# Designing a minibinder for a DUF1214 domain-containing protein

The target is a DUF1214 domain-containing protein from Actinomycetes.

Target sequence: MAYSQIYINPATEAVYPVCETDHLGRSLTGAHNYSITFAPDDLPPAEHFWSLTMYHRRGLLCDNVIGRHAITDRTPGLEVNDDGTLALLLQHARPSSAANWLPCPPGEFRVMLRLYGPRDLSWSPPAIVRVG

Starting binder: LISKLIKKFDPKKMSDGEFLLFDQLLSYVGGIPMSENEIINLIKLMKKYPKVTDEFINEFFKIKKELSQ

Co-folded model of the target and the binder:
Amino acid sequence: MAYSQIYINPATEAVYPVCETDHLGRSLTGAHNYSITFAPDDLPPAEHFWSLTMYHRRGLLCDNVIGRHAITDRTPGLEVNDDGTLALLLQHARPSSAANWLPCPPGEFRVMLRLYGPRDLSWSPPAIVRVG
Amino acid sequence: LISKLIKKFDPKKMSDGEFLLFDQLLSYVGGIPMSENEIINLIKLMKKYPKVTDEFINEFFKIKKELSQ
Repeated sequence: MAYSQIYINPATEAVYPVCETDHLGRSLTGAHNYSITFAPDDLPPAEHFWSLTMYHRRGLLCDNVIGRHAITDRTPGLEVNDDGTLALLLQHARPSSAANWLPCPPGEFRVMLRLYGPRDLSWSPPAIVRVG
Repeated sequence: LISKLIKKFDPKKMSDGEFLLFDQLLSYVGGIPMSENEIINLIKLMKKYPKVTDEFINEFFKIKKELSQ
């Protein structure tokens, strides 16, 4: 599992999984392209909302060409694959469609997934997979 | 506390920048340890969106006072 879990008291109100590595334990870096893919019925189970925020490895937010710092359950226009999965693209290079793009810096990065009002504390986020 | 704050604000009506601040503020009051850089992010956002900052601080202390009684 590439995610470290940050539980704060009380965990029943929010959980904050943080990921700094891909599915094989390698550091996340904008020299490569990655995806995080949610199954059709396995979006983060948050009563209130969830967000996936991009950070430079040392924790600063990253300016980018589309001004997008996070993807959330309020983000409009996310594209679902034909099989019903939702793949979010974590990469520095602009993809052919920017709808699911969460831009990262050219160097090392990390992401934090926030779930507010988690409905299932046993739920785990999918691994971040290097795709190129 | 977090549930009460979310209920008092309307995140769906916030701009993307206001929502980003709100999300970071919720992390802070939720007790997540924050690095110096993460605090810098928060301070910059608080300065950029002072109305959201003031409203959040006011509601936070109002709710904390209610919960201590």

All structures and binding changes here are computed predictions, with no measurement to confirm them.

## Round 1

Q: What does G31K+N41E do to the starting binder?

A: The pair is predicted to weaken binding, so the start remains the current lead. In a binder loop, Lys31 reaches target Met112, where glycine only grazed Ile8. In helix 3, however, Asn41 hydrogen-bonds to the backbone of target Gly59 and Leu61 and rests against Leu60 and Leu61, while Glu41 makes no lasting contact. The pose also shifts, costing the binder's first two residues their hydrogen bonds to target Glu13. This round cannot separate the two changes.

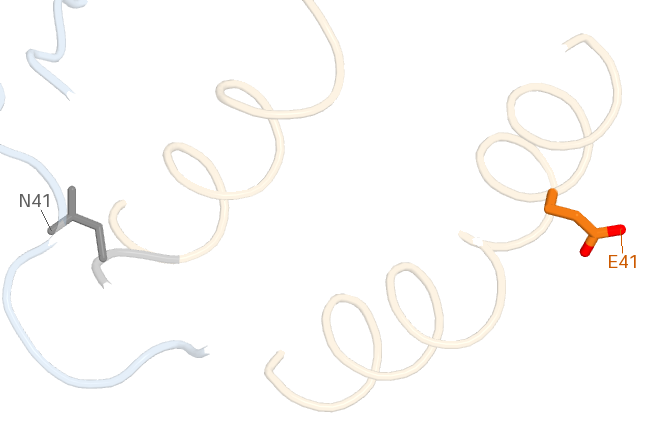
N41E, with the old binder laid onto the new pose and no target residue near enough to draw; close-ups show old side chains in gray, new ones in orange and target residues in blue. Each close-up shows one of several predicted models, with close polar atoms joined by dashes; the description keeps to bonds found in a majority of the models.

## Round 2

Q: How does P11Y, in the loop after helix 1, fare?

A: It is expected to help and becomes the current lead. Proline only brushes target Arg74. Tyr11 lies against target Phe49, hydrogen-bonds to the backbone of His48 and bonds to Arg74 through its own backbone. An aromatic ring with a polar tip seems well suited to this mixed surface.

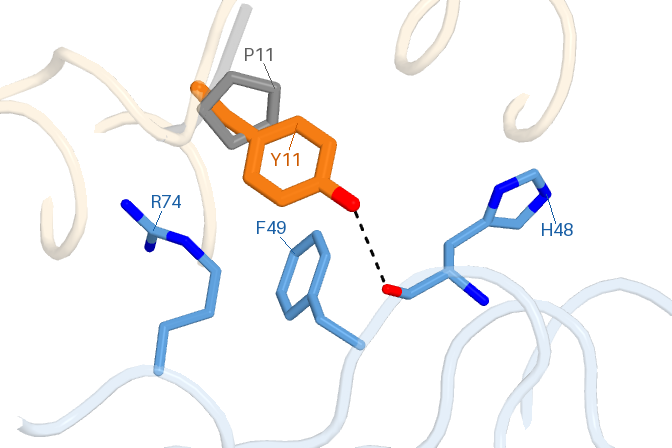
P11Y beside target His48, Phe49 and Arg74.

## Round 3

Q: What follows from Y11L+N37S?

A: The predicted effect is negative, and both are dropped. Leu11 keeps the contacts with target Phe49 and Arg74 but has no hydroxyl to bond to His48. In helix 3, Ser37 retains asparagine's hydrogen bond to the target Arg58 backbone but no longer packs against that residue. Either loss could matter.

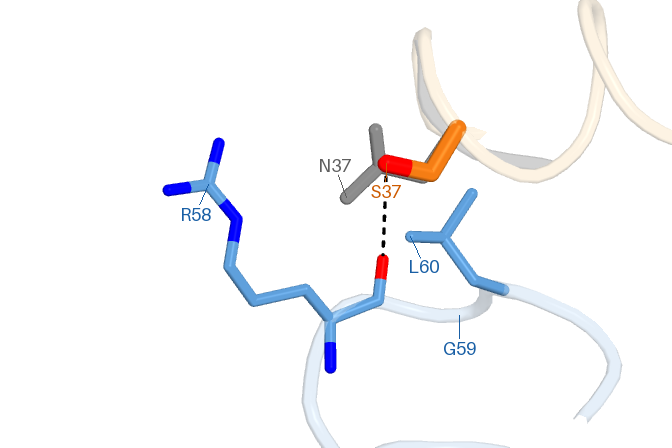
N37S beside target Arg58, Gly59 and Leu60.

## Round 4

Q: What happens with F22N in helix 2?

A: It is predicted to be very harmful and is discarded. Binder Phe22 rests against target Phe49; with asparagine, no reliable pose emerges. A small amide is probably a poor replacement for a ring covering a hydrophobic surface.

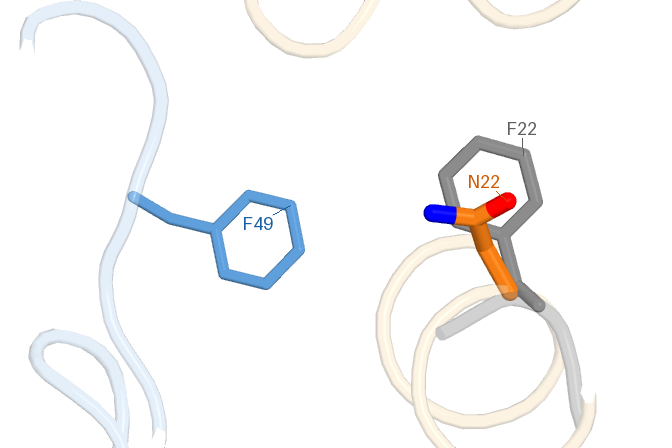
F22N beside target Phe49.

## Round 5

Q: How does Y11D+D23I compare with the current lead?

A: It is expected to hurt greatly, so the lead stands. The binding geometry becomes too uncertain to read new contacts. The changes remove the Tyr11 ring from beside target Phe49, along with helix 2's Asp23 side chain, which hydrogen-bonds to target Ser51 and Tyr116. Charge replacing a ring and hydrocarbon replacing a polar group are both plausible causes.

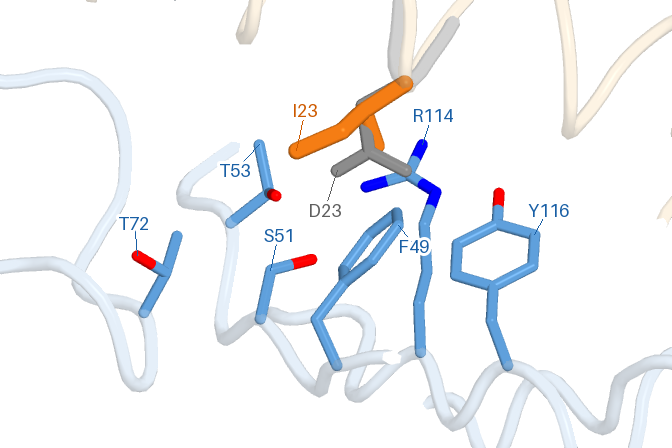
D23I among target Phe49, Ser51, Arg114 and Tyr116.

## Round 6

Q: What does N41E do alone?

A: It is predicted to be harmless but offers no gain, and is not kept. Glu41 still sits against target Leu60 and Leu61 and bonds to the Leu61 backbone, though the Gly59 bond goes. This points to G31K, or the combination, as the trouble in round 1, although that round lacked Tyr11.

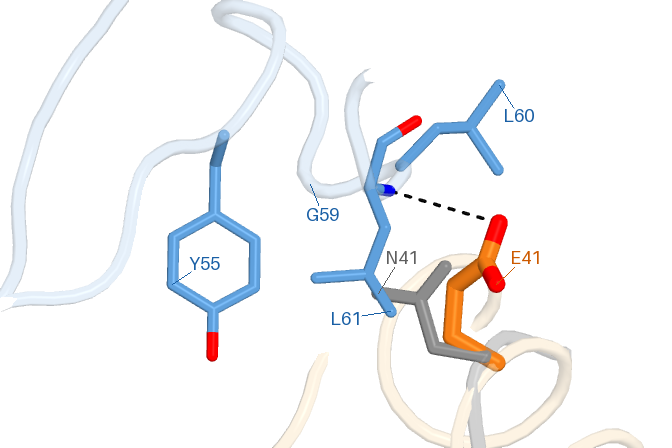
N41E beside target Tyr55, Gly59, Leu60 and Leu61.

## Round 7

Q: What is the effect of P33R+N37I?

A: Predicted binding hardly moves, and the lead stays. Neither proline nor arginine at binder loop position 33 holds a target contact. Ile37 lies against target Arg58 and Leu60 without asparagine's hydrogen bond to the Arg58 backbone, suggesting that this bond is dispensable.

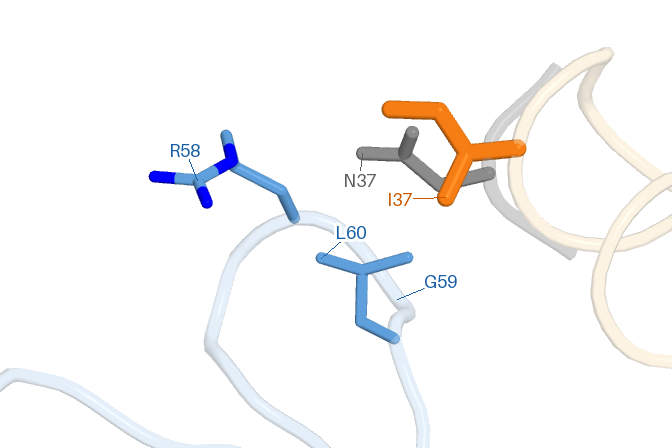
N37I beside target Arg58, Gly59 and Leu60.

## Round 8

Q: How does the binder respond to D23Y?

A: The change is predicted to weaken binding severely and is set aside. No dependable pose remains. Asp23 fits against target Tyr116 and bonds to it and Ser51. Tyrosine can also hydrogen-bond, but its large ring probably cannot fit the same space.

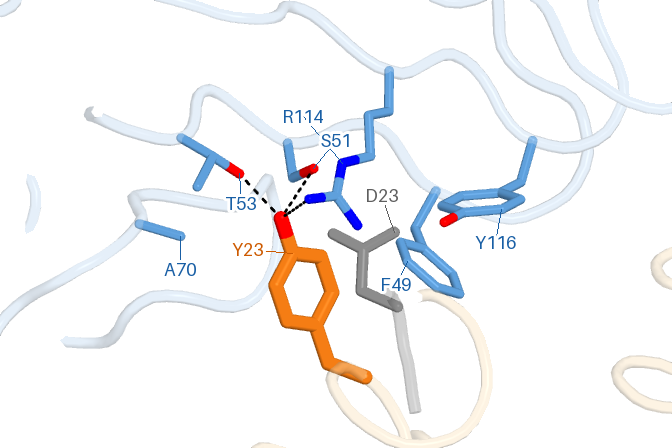
D23Y among target Phe49, Ser51, Thr53, Arg114 and Tyr116.

## Round 9

Q: What comes of S27A+N41A?

A: The pair is expected to hurt and is not carried forward. Ser27, in helix 2, touches target Tyr16 and hydrogen-bonds to Arg114. Ala27 loses both interactions, though it still rests on Arg114 and its backbone bonds to Tyr116. Ala41 gives up asparagine's bonds to the target's Gly59 and Leu61 backbone and touches only Leu61. Losing polar contacts at either site may explain the result.

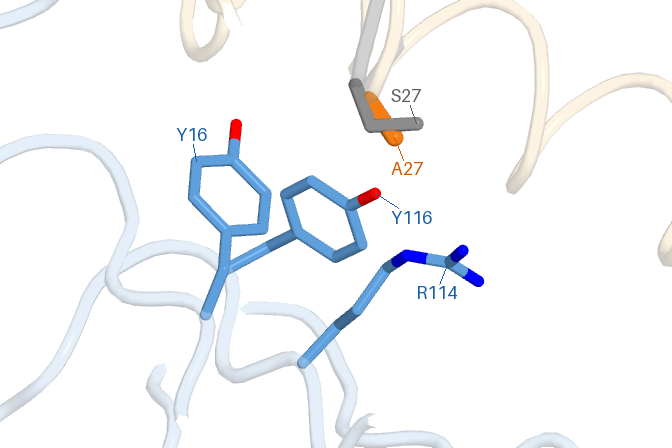
S27A beside target Tyr16, Arg114 and Tyr116.

## Round 10

Q: What does D23N do?

A: The predicted effect is neutral, and the lead keeps aspartate. Asn23 preserves the hydrogen bonds to target Ser51 and Tyr116 and adds contact with Phe49. Given the isoleucine and tyrosine variants, this site appears to need a compact hydrogen-bonding group more than a negative charge.

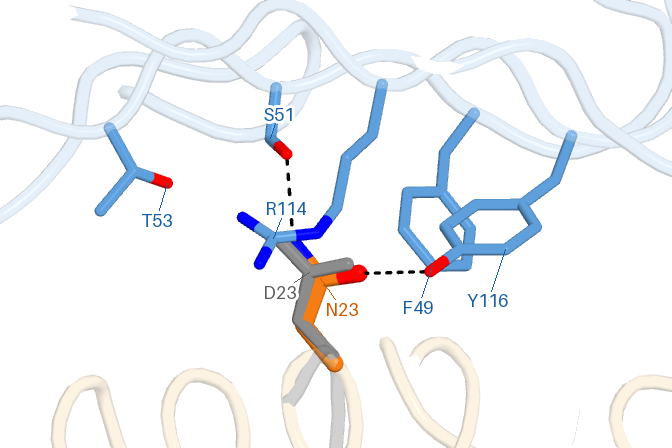
D23N among target Phe49, Ser51, Arg114 and Tyr116.

## Round 11

Q: How does L20F+L45A fare?

A: Together they are predicted to be harmful, and neither is kept. In helix 2, Leu20 rests on target His69, while Phe20 also reaches Thr53, Leu61 and Ala70. In helix 3, alanine loses Leu45's faint touch on target Leu61. The wider contact does not explain the decline; the ring may crowd the site, or Leu45 may support the binder's fold.

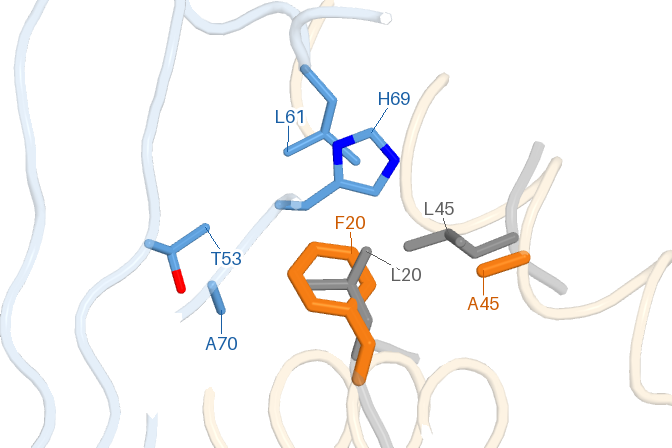
L20F+L45A, with target Thr53, Leu61, His69 and Ala70.

## Round 12

Q: What results from S3D+N37A?

A: The pair is predicted to strengthen binding and becomes the current lead. In helix 1, Ser3 only skims the target, whereas Asp3 hydrogen-bonds to target His48, despite lying near the like-charged Glu13. Ala37 loses contact with target Arg58 but stays against Gly59 and Leu60. The new bond is a plausible source of the gain, though this round does not isolate it.

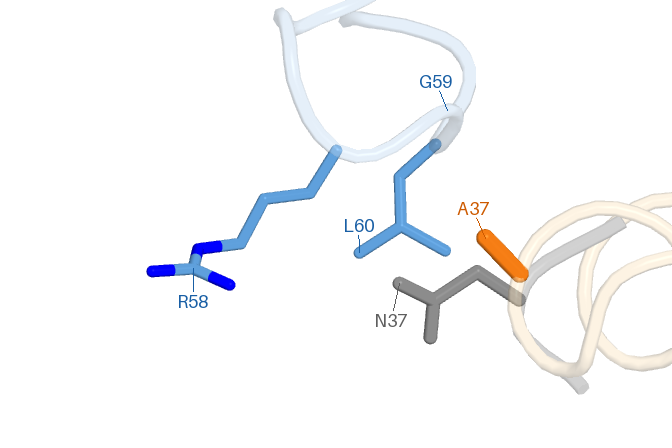
N37A beside target Arg58, Gly59 and Leu60.

## Round 13

Q: What about M34F, in the loop before helix 3?

A: It is expected to hurt, so methionine stays. Neither side chain has a steady hold on the target. Elsewhere, binder Ile40 leaves target Leu60, while binder Asp23 gains a salt bridge to Arg114. These mixed shifts offer no clear explanation, and the effect may be indirect.

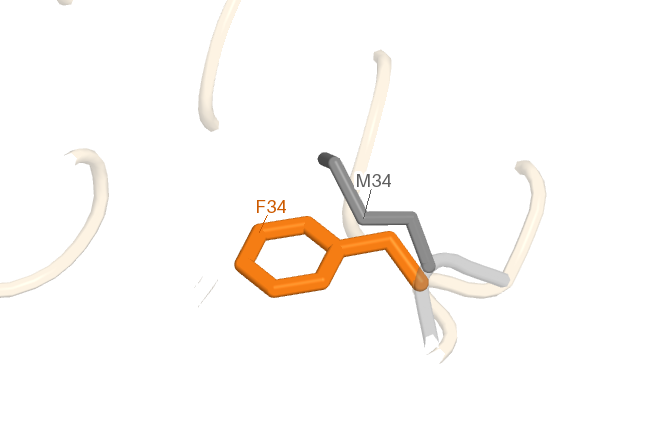
M34F, with no target residue near enough to draw.

## Round 14

Q: How does I32L, in the same loop, compare?

A: It is predicted to be helpful and joins the current lead. Both residues pack against target Tyr16 and Met112, so the contacts do not account for the gain. Leucine branches farther from the backbone and may fit this hydrophobic patch more comfortably.

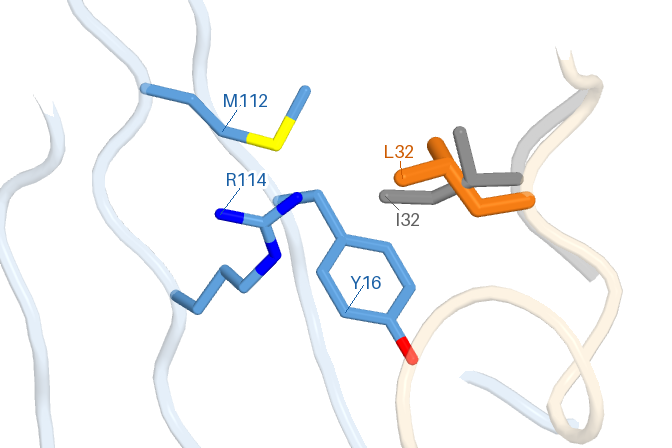
I32L beside target Tyr16, Met112 and Arg114.

## Round 15

Q: What does A37N do on this lead?

A: It is predicted to make little difference, and alanine stays. Asn37 regains its packing and hydrogen bond with target Arg58, while binder Ser27 loses its packing on Arg114. The apparent indifference of position 37 supports S3D as the useful change in round 12.

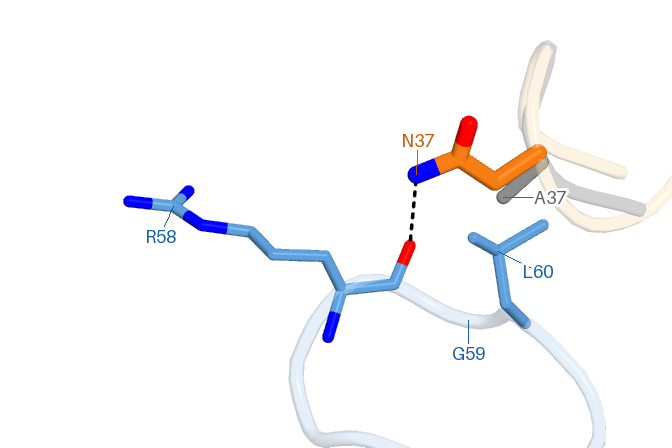
A37N beside target Arg58, Gly59 and Leu60.

## Round 16

Q: What is the effect of L20I?

A: The predicted effect is strongly negative, so leucine stays. Ile20 still touches target His69, but binder Asp23 loses contact with target Phe49, and binder Ile40 with Leu60. Branching next to the backbone may disturb how helix 2 sits, though these modest losses do not fully explain so large a drop.

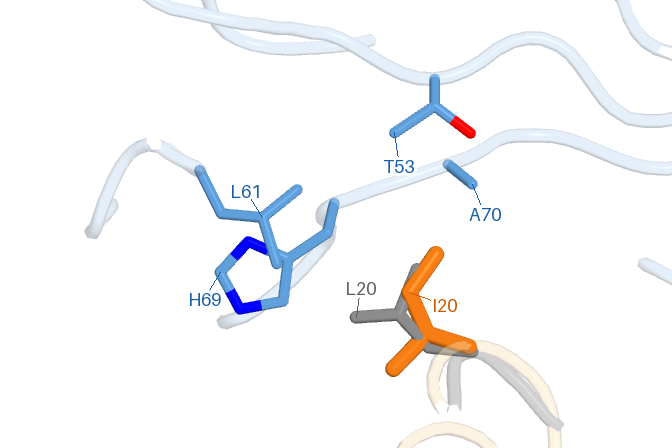
L20I among target Thr53, Leu61, His69 and Ala70.

## Round 17

Q: How does S15N, just before helix 2, fare?

A: It is predicted to be harmless, with no benefit, and is not adopted. Binder Ser15 only grazes target Arg74, and asparagine makes no lasting contact, so there is probably little to lose.

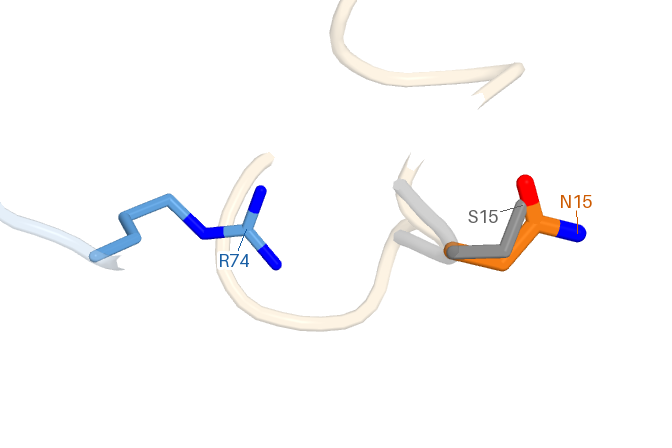
S15N near target Arg74.

## Round 18

Q: What follows from Q24L+A37N?

A: The pair is expected to help and becomes the current lead. In helix 2, Gln24 hydrogen-bonds to target Tyr55, whereas Leu24 only lightly touches Tyr55 and Arg114. Asn37 again engages target Arg58. Because A37N alone was neutral on the same lead, Q24L probably drives the gain, alone or through the pairing. The contacts do not show why; leucine may favor the helix or cost less to shield from water.

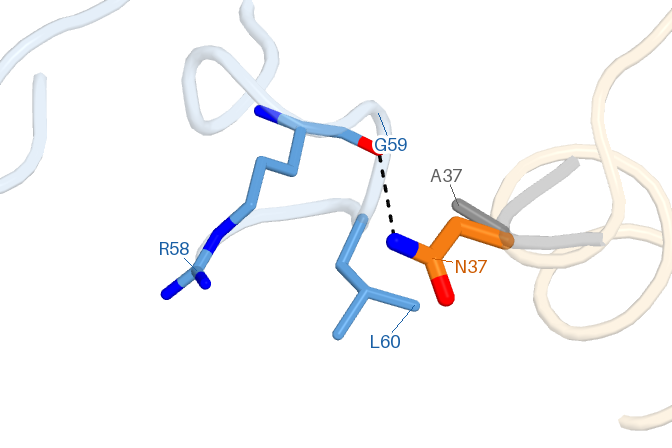
A37N beside target Arg58, Gly59 and Leu60.

## The best design

Final binder: LIDKLIKKFDYKKMSDGEFLLFDLLLSYVGGLPMSENEIINLIKLMKKYPKVTDEFINEFFKIKKELSQ

This design carries S3D+P11Y+Q24L+I32L, with position 37 back at its original asparagine. It is predicted to bind far better than the start, and its interface is modelled with confidence.

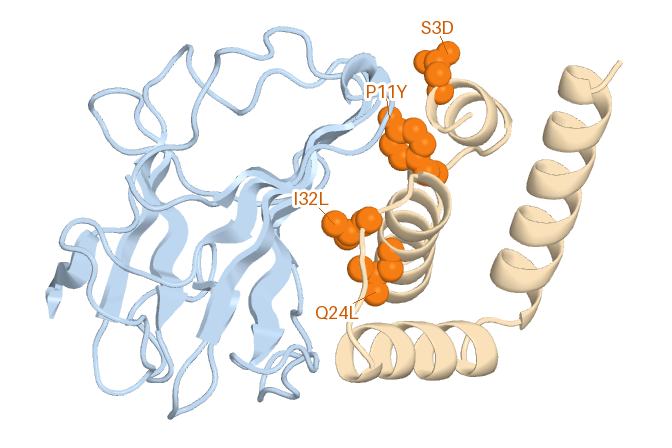
The whole final complex, with the target pale blue, the binder pale orange and side chains that differ from the start as orange spheres.

## What this target wants

The predictions favor hydrophobic cover over target Phe49 and Tyr116, supplied by binder Ile2, Ile6, Tyr11, Phe19, Phe22 and Leu26. Within it, binder position 23 needs a compact polar side chain, aspartate or asparagine, to bond to target Ser51 and Tyr116. Nearby, binder Ser27 bonds to target Arg114.

Around this core, the predictions favor tyrosine at binder position 11 and probably aspartate at 3, both bonding to target His48. Leucine is preferred at 20 against target His69, at 32 against Tyr16 and Met112, and probably at 24. Helix 3 meets the target's Arg58 to Leu61 loop more tolerantly: binder position 37 accepts asparagine or alanine, and 41 accepts asparagine or glutamate.

The changes to avoid are asparagine at binder position 22, a bulky ring at 23, isoleucine at 20 and phenylalanine at 34. Lysine at 31, isoleucine at 23, phenylalanine at 20 and alanine at both 27 and 41 are suspect, but were tested only in pairs. Extra contacts alone do not ensure stronger predicted binding, and side-chain shape can matter even between leucine and isoleucine.